# Designing a minibinder against a winged helix-turn-helix regulator

The target is a winged helix-turn-helix transcriptional regulator from Bacillota; the binder is a 70-residue minibinder.

Target sequence: MIQSGDFCREITALTDALLHLCQRKEKHLLKHAGITSVELRALQAVEEKRQTMRELAQHLGLSPSRVTRVVDSLSRKNLIKREDCPEDRRLCPVVLTPQGLECLKLGEEVLYRFQEQATSCLAEGEKQEVLSVLRRFVKAMEKGMAGE

Starting binder, the first baseline: NPDEEAQRAFNLMLAAGYLQLVEEKLADRPDMAEKVEELRRRFEELAGDPDASSEEFAEFLRLLREANEQ

Backbone model:
Amino acid sequence: MIQSGDFCREITALTDALLHLCQRKEKHLLKHAGITSVELRALQAVEEKRQTMRELAQHLGLSPSRVTRVVDSLSRKNLIKREDCPEDRRLCPVVLTPQGLECLKLGEEVLYRFQEQATSCLAEGEKQEVLSVLRRFVKAMEKGMAGE
Amino acid sequence: NPDEEAQRAFNLMLAAGYLQLVEEKLADRPDMAEKVEELRRRFEELAGDPDASSEEFAEFLRLLREANEQ
Repeated sequence: MIQSGDFCREITALTDALLHLCQRKEKHLLKHAGITSVELRALQAVEEKRQTMRELAQHLGLSPSRVTRVVDSLSRKNLIKREDCPEDRRLCPVVLTPQGLECLKLGEEVLYRFQEQATSCLAEGEKQEVLSVLRRFVKAMEKGMAGE
Repeated sequence: NPDEEAQRAFNLMLAAGYLQLVEEKLADRPDMAEKVEELRRRFEELAGDPDASSEEFAEFLRLLREANEQ
């Protein structure tokens, strides 16, 4: 314990360190699966159910322009396609291609292996404690940031 | 066609990356060595075929996923 008695100072340092480590995880995903984290989340959302561009934006918490760029990037990689709907393109669902399904599964495997190795020094009881504490911490931060 | 060339480049990168992960996972599995060599040969065939389709790449990726699950 480097600092004691100052929760706000300590948690700020820890969350800064986590952000840096998550950036390394994102680089690893891009190197091995050729997609970004937001692209992976989009593929996951599309696998769960058929969604319009609007529904996908809401699901991902992205602006309409940002989700359009994500979908365009995935389409250029032949990972998703818009179903044919000539009347209003905003209402046409996006779906996975067969290539998109396999890229999704690879991306999930890459992240799983990375996380497994990164936390391999933790015993199973320690992993449960970390999950419990992190769930409470994230929920507390979400509540504290809500509406403000 | 530039879009088809970009898609092919992405397909090759994806297949090569996944094959590397499979080779690393199964490196200490002599019972799987022949299968891994077959997958490497299949990849080289795809890489050498400028007309390989997206469907052929998807099928190859599926085979890699199955091997990775061993």

Every structure and every change in binding described here was computed, not measured in a lab.

## 1. Leu61Gln + Arg62Pro

Both replacements sit side by side on the binder's helix 3. In the baseline, Leu61 rests against the target's Glu102, while its neighbour Arg62 makes only marginal contact with the same residue. Glutamine swaps a greasy side chain for a polar one, and proline replaces a long, charged one.

The design is predicted to bind more weakly, so the baseline stays as it was. Neither new residue is placed confidently, which leaves no contacts to interpret. Proline fits poorly within a helix, and that may contribute, but the two changes cannot be separated.

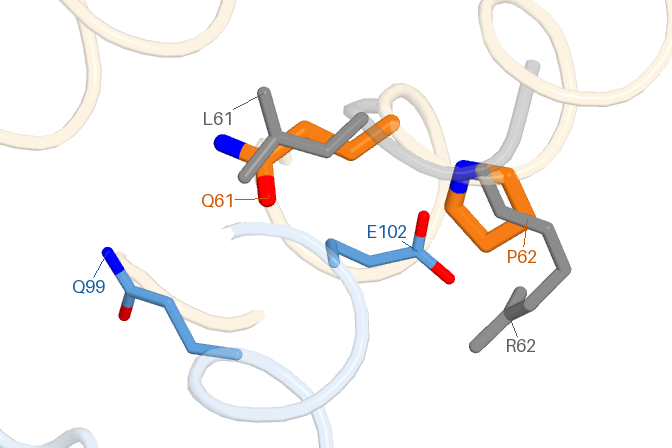
Leu61Gln and Arg62Pro near the target's Gln99 and Glu102, with the old side chains in gray, the new ones in orange and the target's residues in blue. Only one of the repeated predictions is pictured each time, with dashes for its possible hydrogen bonds; the description keeps to bonds found in a majority of the models.

## 2. Ala6Ile + Ser54Asn

Ala6, on helix 1, has no lasting contact with the target. Ser54, on helix 3, only grazes the target's Asn78 and Gln99. The replacements put a larger greasy side chain at position 6 and a larger polar one at position 54.

The modelled interface improves, and both replacements are carried forward into a new baseline. Ile6 itself merely grazes Arg76 of the target. Asn54 now forms a hydrogen bond to Gln99, though through its backbone rather than its new side chain. Nearby, the binder's Gln7 adds contact with Lys77 and Phe10 adds contact with Cys103. Extra greasy surface at position 6 may help, but the share owed to each change is unknown.

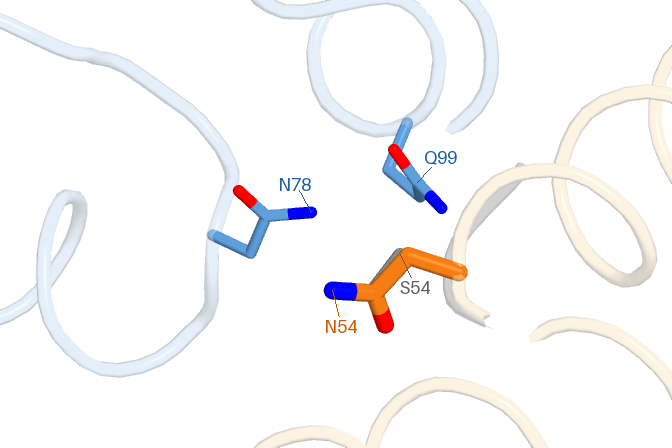
Ser54Asn beside the target's Asn78 and Gln99.

## 3. Leu21Tyr

Leu21 lies on helix 1, where it packs against the target's Arg113 and also hydrogen-bonds to it through its backbone. Tyrosine is bigger, and brings an aromatic ring and a hydroxyl group.

The modelled interaction gets weaker, and Leu21 is kept. Yet Tyr21 is hardly idle: it hydrogen-bonds to the target's Glu109 and packs on both Glu109 and Arg113. The binder's Lys25 also gains a salt bridge with Glu109, and Leu14 gains contact with Leu106. Against that, the backbone bond at position 21 disappears, Met13 loses Gly34, and Asn68 loses its hydrogen bond to Arg113. Perhaps the larger side chain disturbs its surroundings more than its new contacts repay.

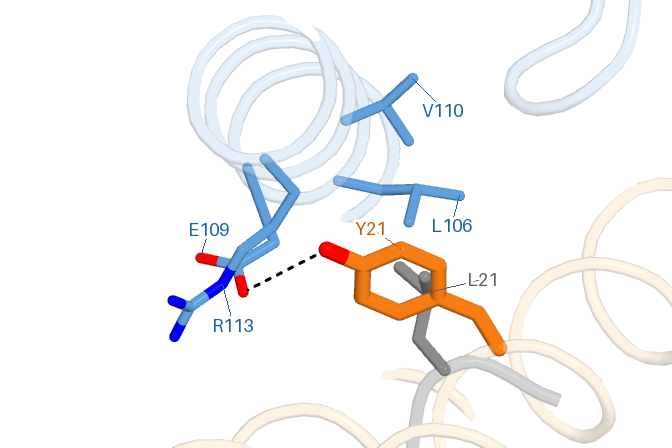
Leu21Tyr among the target's Leu106, Glu109, Val110 and Arg113.

## 4. Leu21Glu

The same leucine, with the same packing and backbone hydrogen bond to Arg113, is now replaced by a negatively charged residue. On paper, a glutamate could pair with the positive charge of Arg113.

This design is predicted to bind far more weakly, and the baseline is unchanged. The model finds no placement for Glu21 that it trusts, so the hoped-for pairing cannot be confirmed. The target's own Glu109 is close by, and repulsion between like charges is one possible reason.

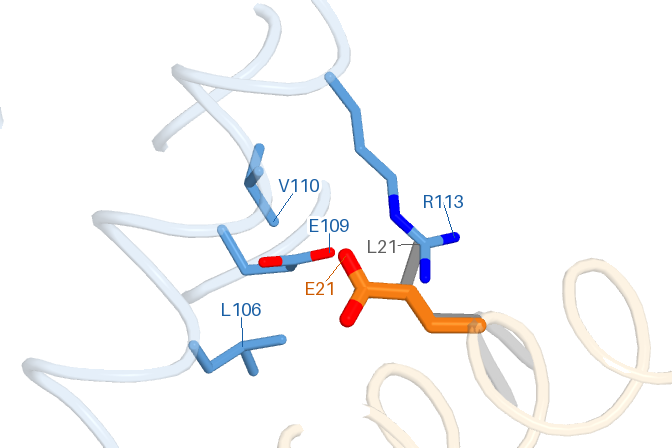
Leu21Glu, laid onto the earlier design's pose, near the target's Leu106, Glu109, Val110 and Arg113.

## 5. Gln7Val + Phe10Ser

These two positions are neighbours on helix 1. Gln7 packs on the target's Lys77 and Asn78. Phe10 reaches further, touching Gly34, Lys77, Leu79 and Cys103. One replacement trades a polar side chain for a greasy one; the other trades a large aromatic ring for a small polar group.

The modelled interface deteriorates, so neither change is kept. Val7 holds on to Asn78 but not Lys77, and Ser10 keeps only Lys77 of Phe10's four partners. Elsewhere, Leu21 gains Glu109, while Leu14 loses Ala33 and Ala58 loses Pro98. Serine is probably too small to cover the surface that the ring covered, though valine's part remains unclear.

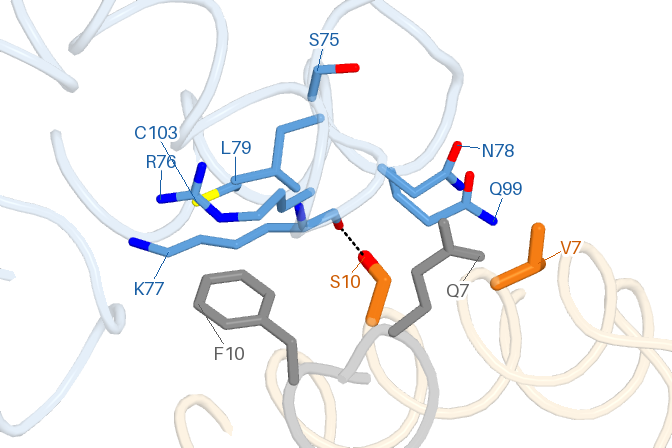
Gln7Val and Phe10Ser near the target's Ser75, Arg76, Lys77, Asn78, Leu79, Gln99 and Cys103.

## 6. Asp3Glu + Asn68Ile

Asp3, near the start of helix 1, only skims the target's Arg76. Asn68, towards the end of helix 3, hydrogen-bonds to both Glu109 and Arg113. The first replacement keeps the negative charge on a longer side chain; the second turns a polar residue into a greasy one.

Binding is predicted to be weaker, and the baseline holds. Neither new residue keeps a lasting contact. Leu21 and Lys25 both pick up Glu109, the latter through a salt bridge, but Gln7 loses Lys77 and Leu14 loses Ala33. Isoleucine's side chain cannot hydrogen-bond, which probably matters beside two charged target residues.

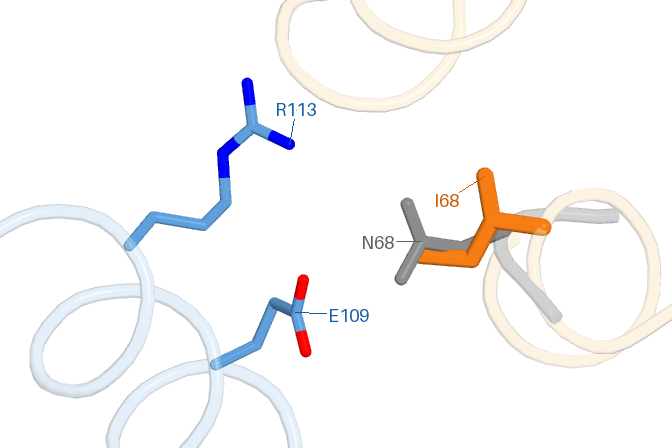
Asn68Ile beside the target's Glu109 and Arg113.

## 7. Asn54Phe

Asn54, which came in with the second design, hydrogen-bonds to the target's Gln99 through its backbone. Phenylalanine puts a bulky aromatic ring in its place, and in principle the backbone bond does not depend on the side chain.

The predicted loss of binding is large, and Asn54 stays. The backbone bond to Gln99 does indeed survive, so the listed contacts do not explain the drop. A large greasy ring may simply suit this spot poorly.

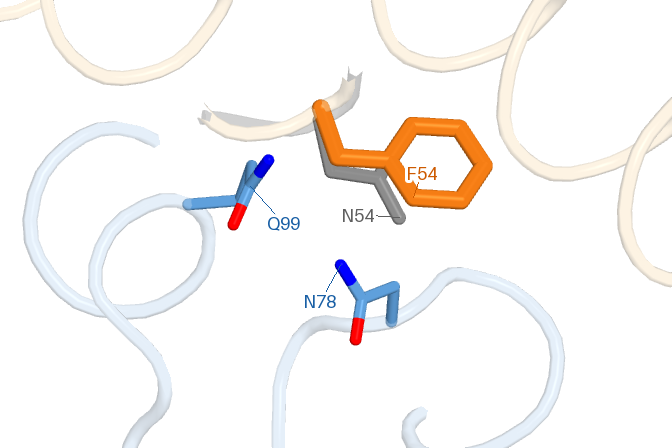
Asn54Phe beside the target's Asn78 and Gln99.

## 8. Met13Ala + Leu21Ala

Two greasy residues on helix 1 are cut back to alanine. Met13 packs on the target's Ala33 and Gly34; Leu21 contributes its packing and backbone hydrogen bond at Arg113.

The modelled interaction gets weaker, and both original residues remain. Neither alanine keeps a steady contact. Leu14 gains Leu106 and Arg62 gains Glu102, but Phe10 loses Cys103 and Asn68 loses its bond to Arg113. The likely reason is lost greasy surface, though the pair does not show which position matters more.

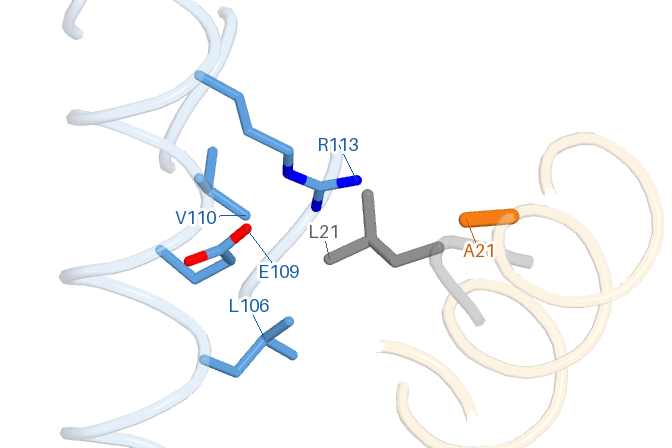
Leu21Ala among the target's Leu106, Glu109, Val110 and Arg113.

## 9. Glu24Gln + Arg65Gln

Here two charged residues become neutral. Glu24, on helix 1, lightly touches the target's Arg113. Arg65, on helix 3, forms a salt bridge with Glu102 and packs on Lys105.

The design is predicted to bind much more weakly, leaving the baseline in place. Neither glutamine is positioned with confidence. A neutral side chain cannot form a salt bridge, so losing the Arg65 pairing with Glu102 is a plausible cause, but Glu24 changed as well.

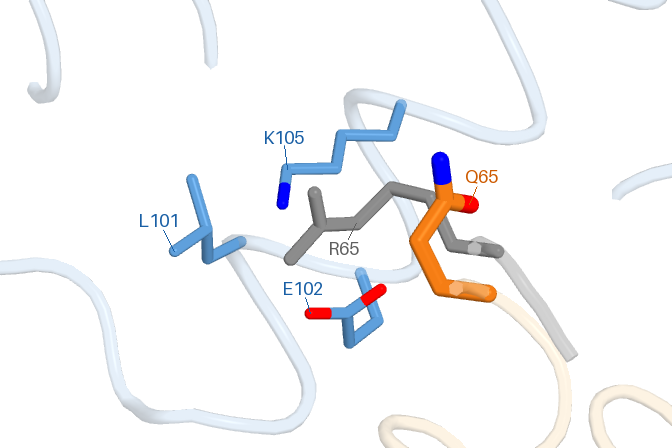
Arg65Gln near the target's Leu101, Glu102 and Lys105.

## 10. Leu21Glu + Lys25Tyr

Glutamate returns at position 21, this time with a partner one helical turn along. Leu21 still packs on and hydrogen-bonds to Arg113, while Lys25 just brushes that same arginine. Tyrosine removes a positive charge that sits close to another one.

The modelled interface deteriorates badly, and the baseline survives. No reliable placement emerges for either residue. Glu21 was also strongly unfavorable by itself, so Tyr25 at least does not rescue it; what Tyr25 does alone is unknown.

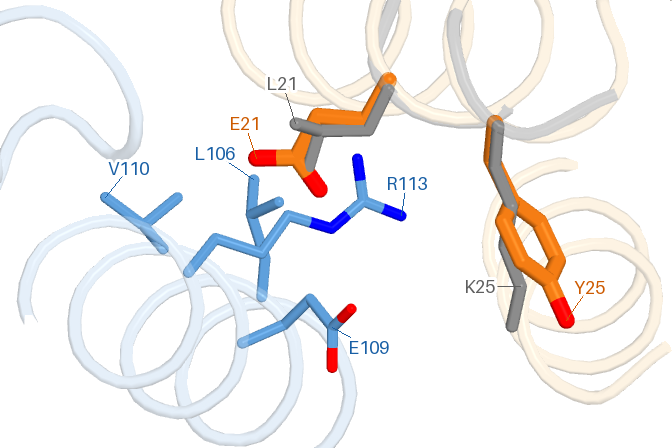
Leu21Glu and Lys25Tyr, laid onto the earlier design's pose, near the target's Leu106, Glu109, Val110 and Arg113.

## 11. Leu14Gln

Leu14, on helix 1, packs against the target's Ala33 and Cys103. Glutamine is similar in length but polar.

Predicted binding weakens, so leucine is retained. Gln14 finds real contacts: its side chain hydrogen-bonds to the backbone of Ala33, and it packs on Cys103 and Leu106. Gln7, Leu21 and Lys25 gain contacts too, with Lys77, His32 and Arg113 respectively, while Phe10 loses Cys103. A polar group placed in a largely greasy pocket may cost more than its hydrogen bond returns.

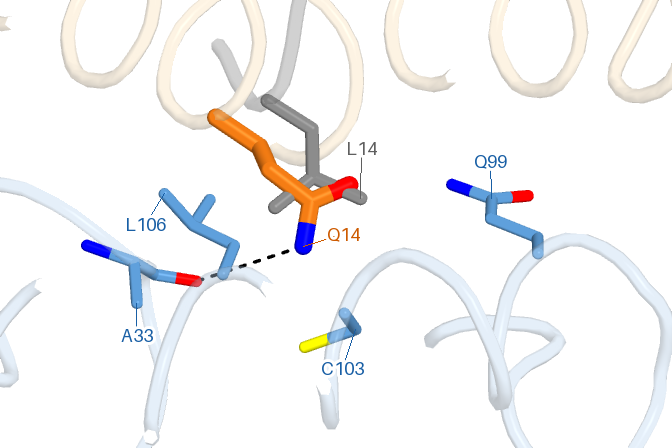
Leu14Gln near the target's Ala33, Gln99, Cys103 and Leu106.

## 12. Glu24Asp + Arg65Leu

Both positions from the ninth design are revisited. Glu24, with its slight touch on Arg113, becomes the shorter aspartate and keeps its charge. Arg65, with its salt bridge to Glu102 and its packing on Lys105, becomes greasy leucine.

Again the predicted loss is large, and the baseline does not move. Neither replacement settles into a trustworthy pose. Leucine, like glutamine, cannot pair with Glu102, which fits both results, although position 24 changed each time.

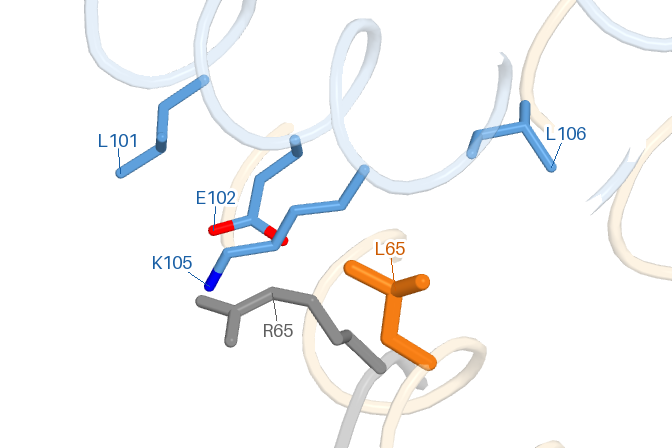
Arg65Leu near the target's Leu101, Glu102, Lys105 and Leu106.

## 13. Phe10Leu

Phe10 touches the target's Gly34, Lys77, Leu79 and Cys103. Leucine is still greasy, but it is smaller and has no ring.

The design is predicted to bind far more weakly, and Phe10 is kept. Leu10 has no confident placement. Losing the aromatic ring is a likely factor, and it agrees with the serine result. The contacts do not explain why so mild a swap should cost so much.

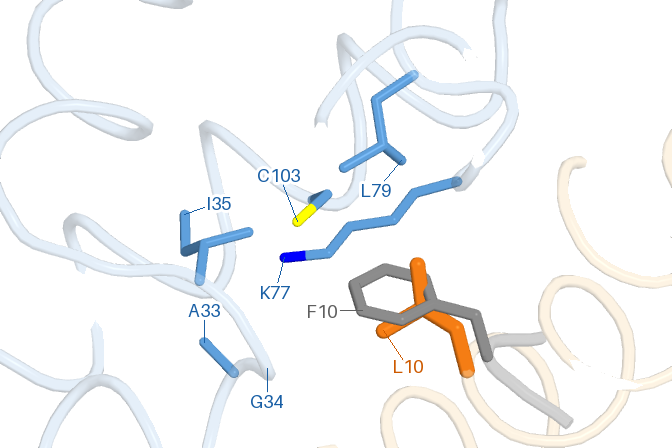
Phe10Leu near the target's Ala33, Gly34, Ile35, Lys77, Leu79 and Cys103.

## 14. Gln7Ala + Tyr18Lys

Gln7 packs on Lys77 and Asn78, and Tyr18 packs on Leu106, all from helix 1. Alanine shortens the first side chain; lysine replaces the second one's ring with a flexible positive charge.

The modelled interaction gets weaker, and the baseline is retained. Ala7 only brushes Arg76, Lys77 and Asn78. Lys18 keeps Leu106 and adds a salt bridge with Glu102. Asp3 and Ile6 gain contacts with Arg76 and Lys77, but Leu14 loses Ala33 and Leu21 loses its packing on Arg113, while Arg65 trades Lys105 for packing on Glu102. The new charge pair apparently does not make up for the rest.

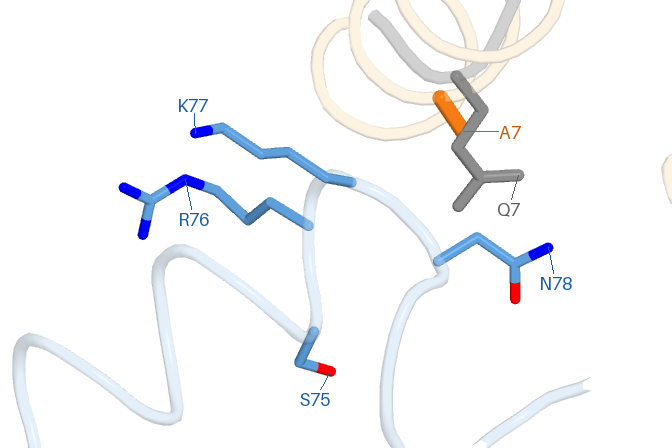
Gln7Ala near the target's Ser75, Arg76, Lys77 and Asn78.

## 15. Leu14Met + Leu21His

Two leucines on helix 1 change together. Leu14 packs on Ala33 and Cys103; Leu21 packs on Arg113 and hydrogen-bonds to it through its backbone. Methionine stays greasy but is more flexible, whereas histidine is polar.

Binding is predicted to be far weaker, and both leucines stay. Met14 retains only Cys103, and His21 keeps its packing on Arg113 but not the backbone bond. Lys25 gains a salt bridge with Glu109 and packing on Arg113, while Phe10 loses Cys103 and Asn68 loses its bond to Arg113. Histidine's polarity may be part of the cause, but the pair leaves this open.

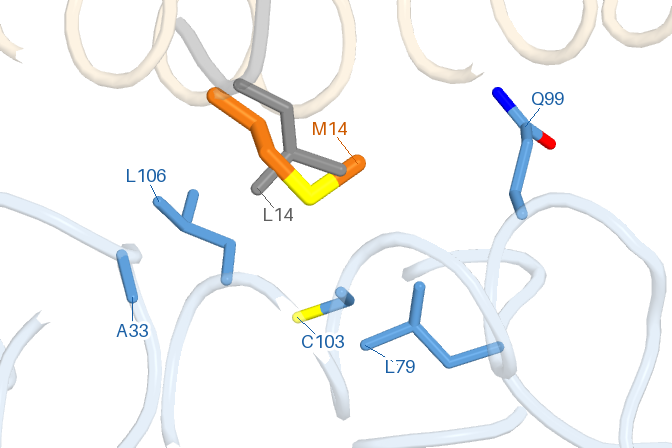
Leu14Met near the target's Ala33, Leu79, Gln99, Cys103 and Leu106.

## 16. Tyr18Trp

Tyr18 packs on the target's Leu106 from helix 1. Tryptophan keeps the aromatic character and enlarges it.

The design is predicted to bind more tightly, and Trp18 joins the baseline. Its side chain hydrogen-bonds to the backbone of Glu102 and packs on Lys105, Leu106 and Glu109. Leu21 also gains Leu106 and Glu109, and Glu24 forms a salt bridge with Arg113. Leu14 loses Ala33 and Ala58 loses Pro98. The broader aromatic surface is the likely reason.

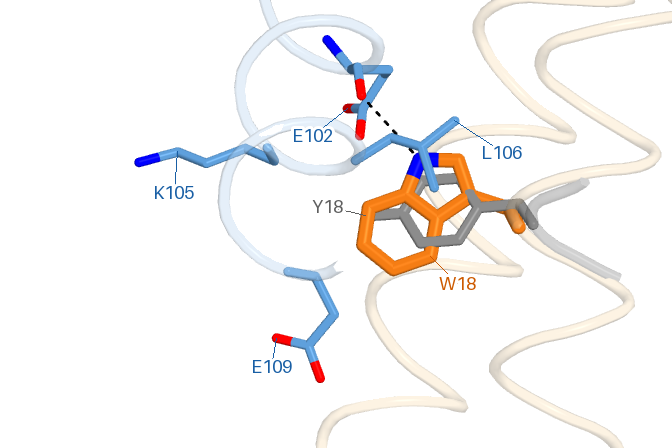
Tyr18Trp near the target's Glu102, Lys105, Leu106 and Glu109.

## The best design

The overall best is the sixteenth design, which combines Ala6Ile, Ser54Asn and Tyr18Trp. It is predicted to bind far more tightly than the starting binder.

Final binder: NPDEEIQRAFNLMLAAGWLQLVEEKLADRPDMAEKVEELRRRFEELAGDPDASNEEFAEFLRLLREANEQ

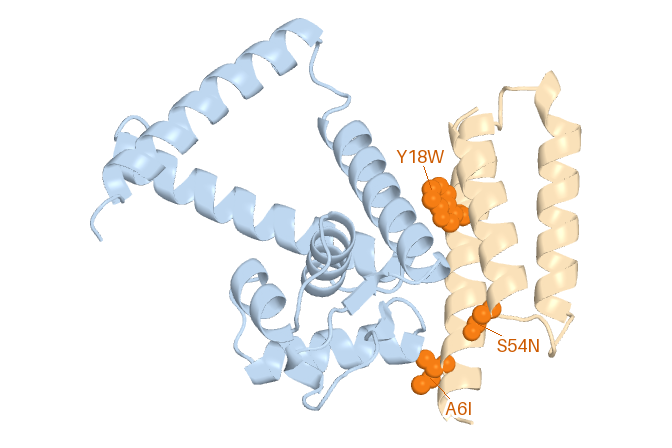
The whole final complex, with the target in pale blue, the binder in pale orange and the side chains that differ from the start as orange spheres.

## What this target wants from a binder

The predictions favor a greasy, aromatic stripe along helix 1. Position 18 wants a large aromatic side chain over Leu106, with tryptophan preferred to tyrosine. Position 10 wants phenylalanine against Gly34, Lys77, Leu79 and Cys103; even leucine is heavily penalized. Position 14 favors leucine over glutamine near Cys103. Position 21 also favors leucine: tyrosine is worse and glutamate much worse, while alanine and histidine failed only in company.

Helix 3 supplies the polar contacts. Arginine at position 65 appears valuable for pairing with Glu102, and asparagine at position 68 for bonding with Glu109 and Arg113, though both were only tested alongside other changes. At position 54, asparagine is modelled as far better than phenylalanine. Isoleucine at position 6 is a reasonable choice, but its own effect was never isolated.

What to avoid is a negative charge at position 21, a polar side chain at position 14, and the loss of the ring at position 10. A new hydrogen bond or salt bridge is also no guarantee of tighter predicted binding: several weaker designs gained one while losing contacts elsewhere.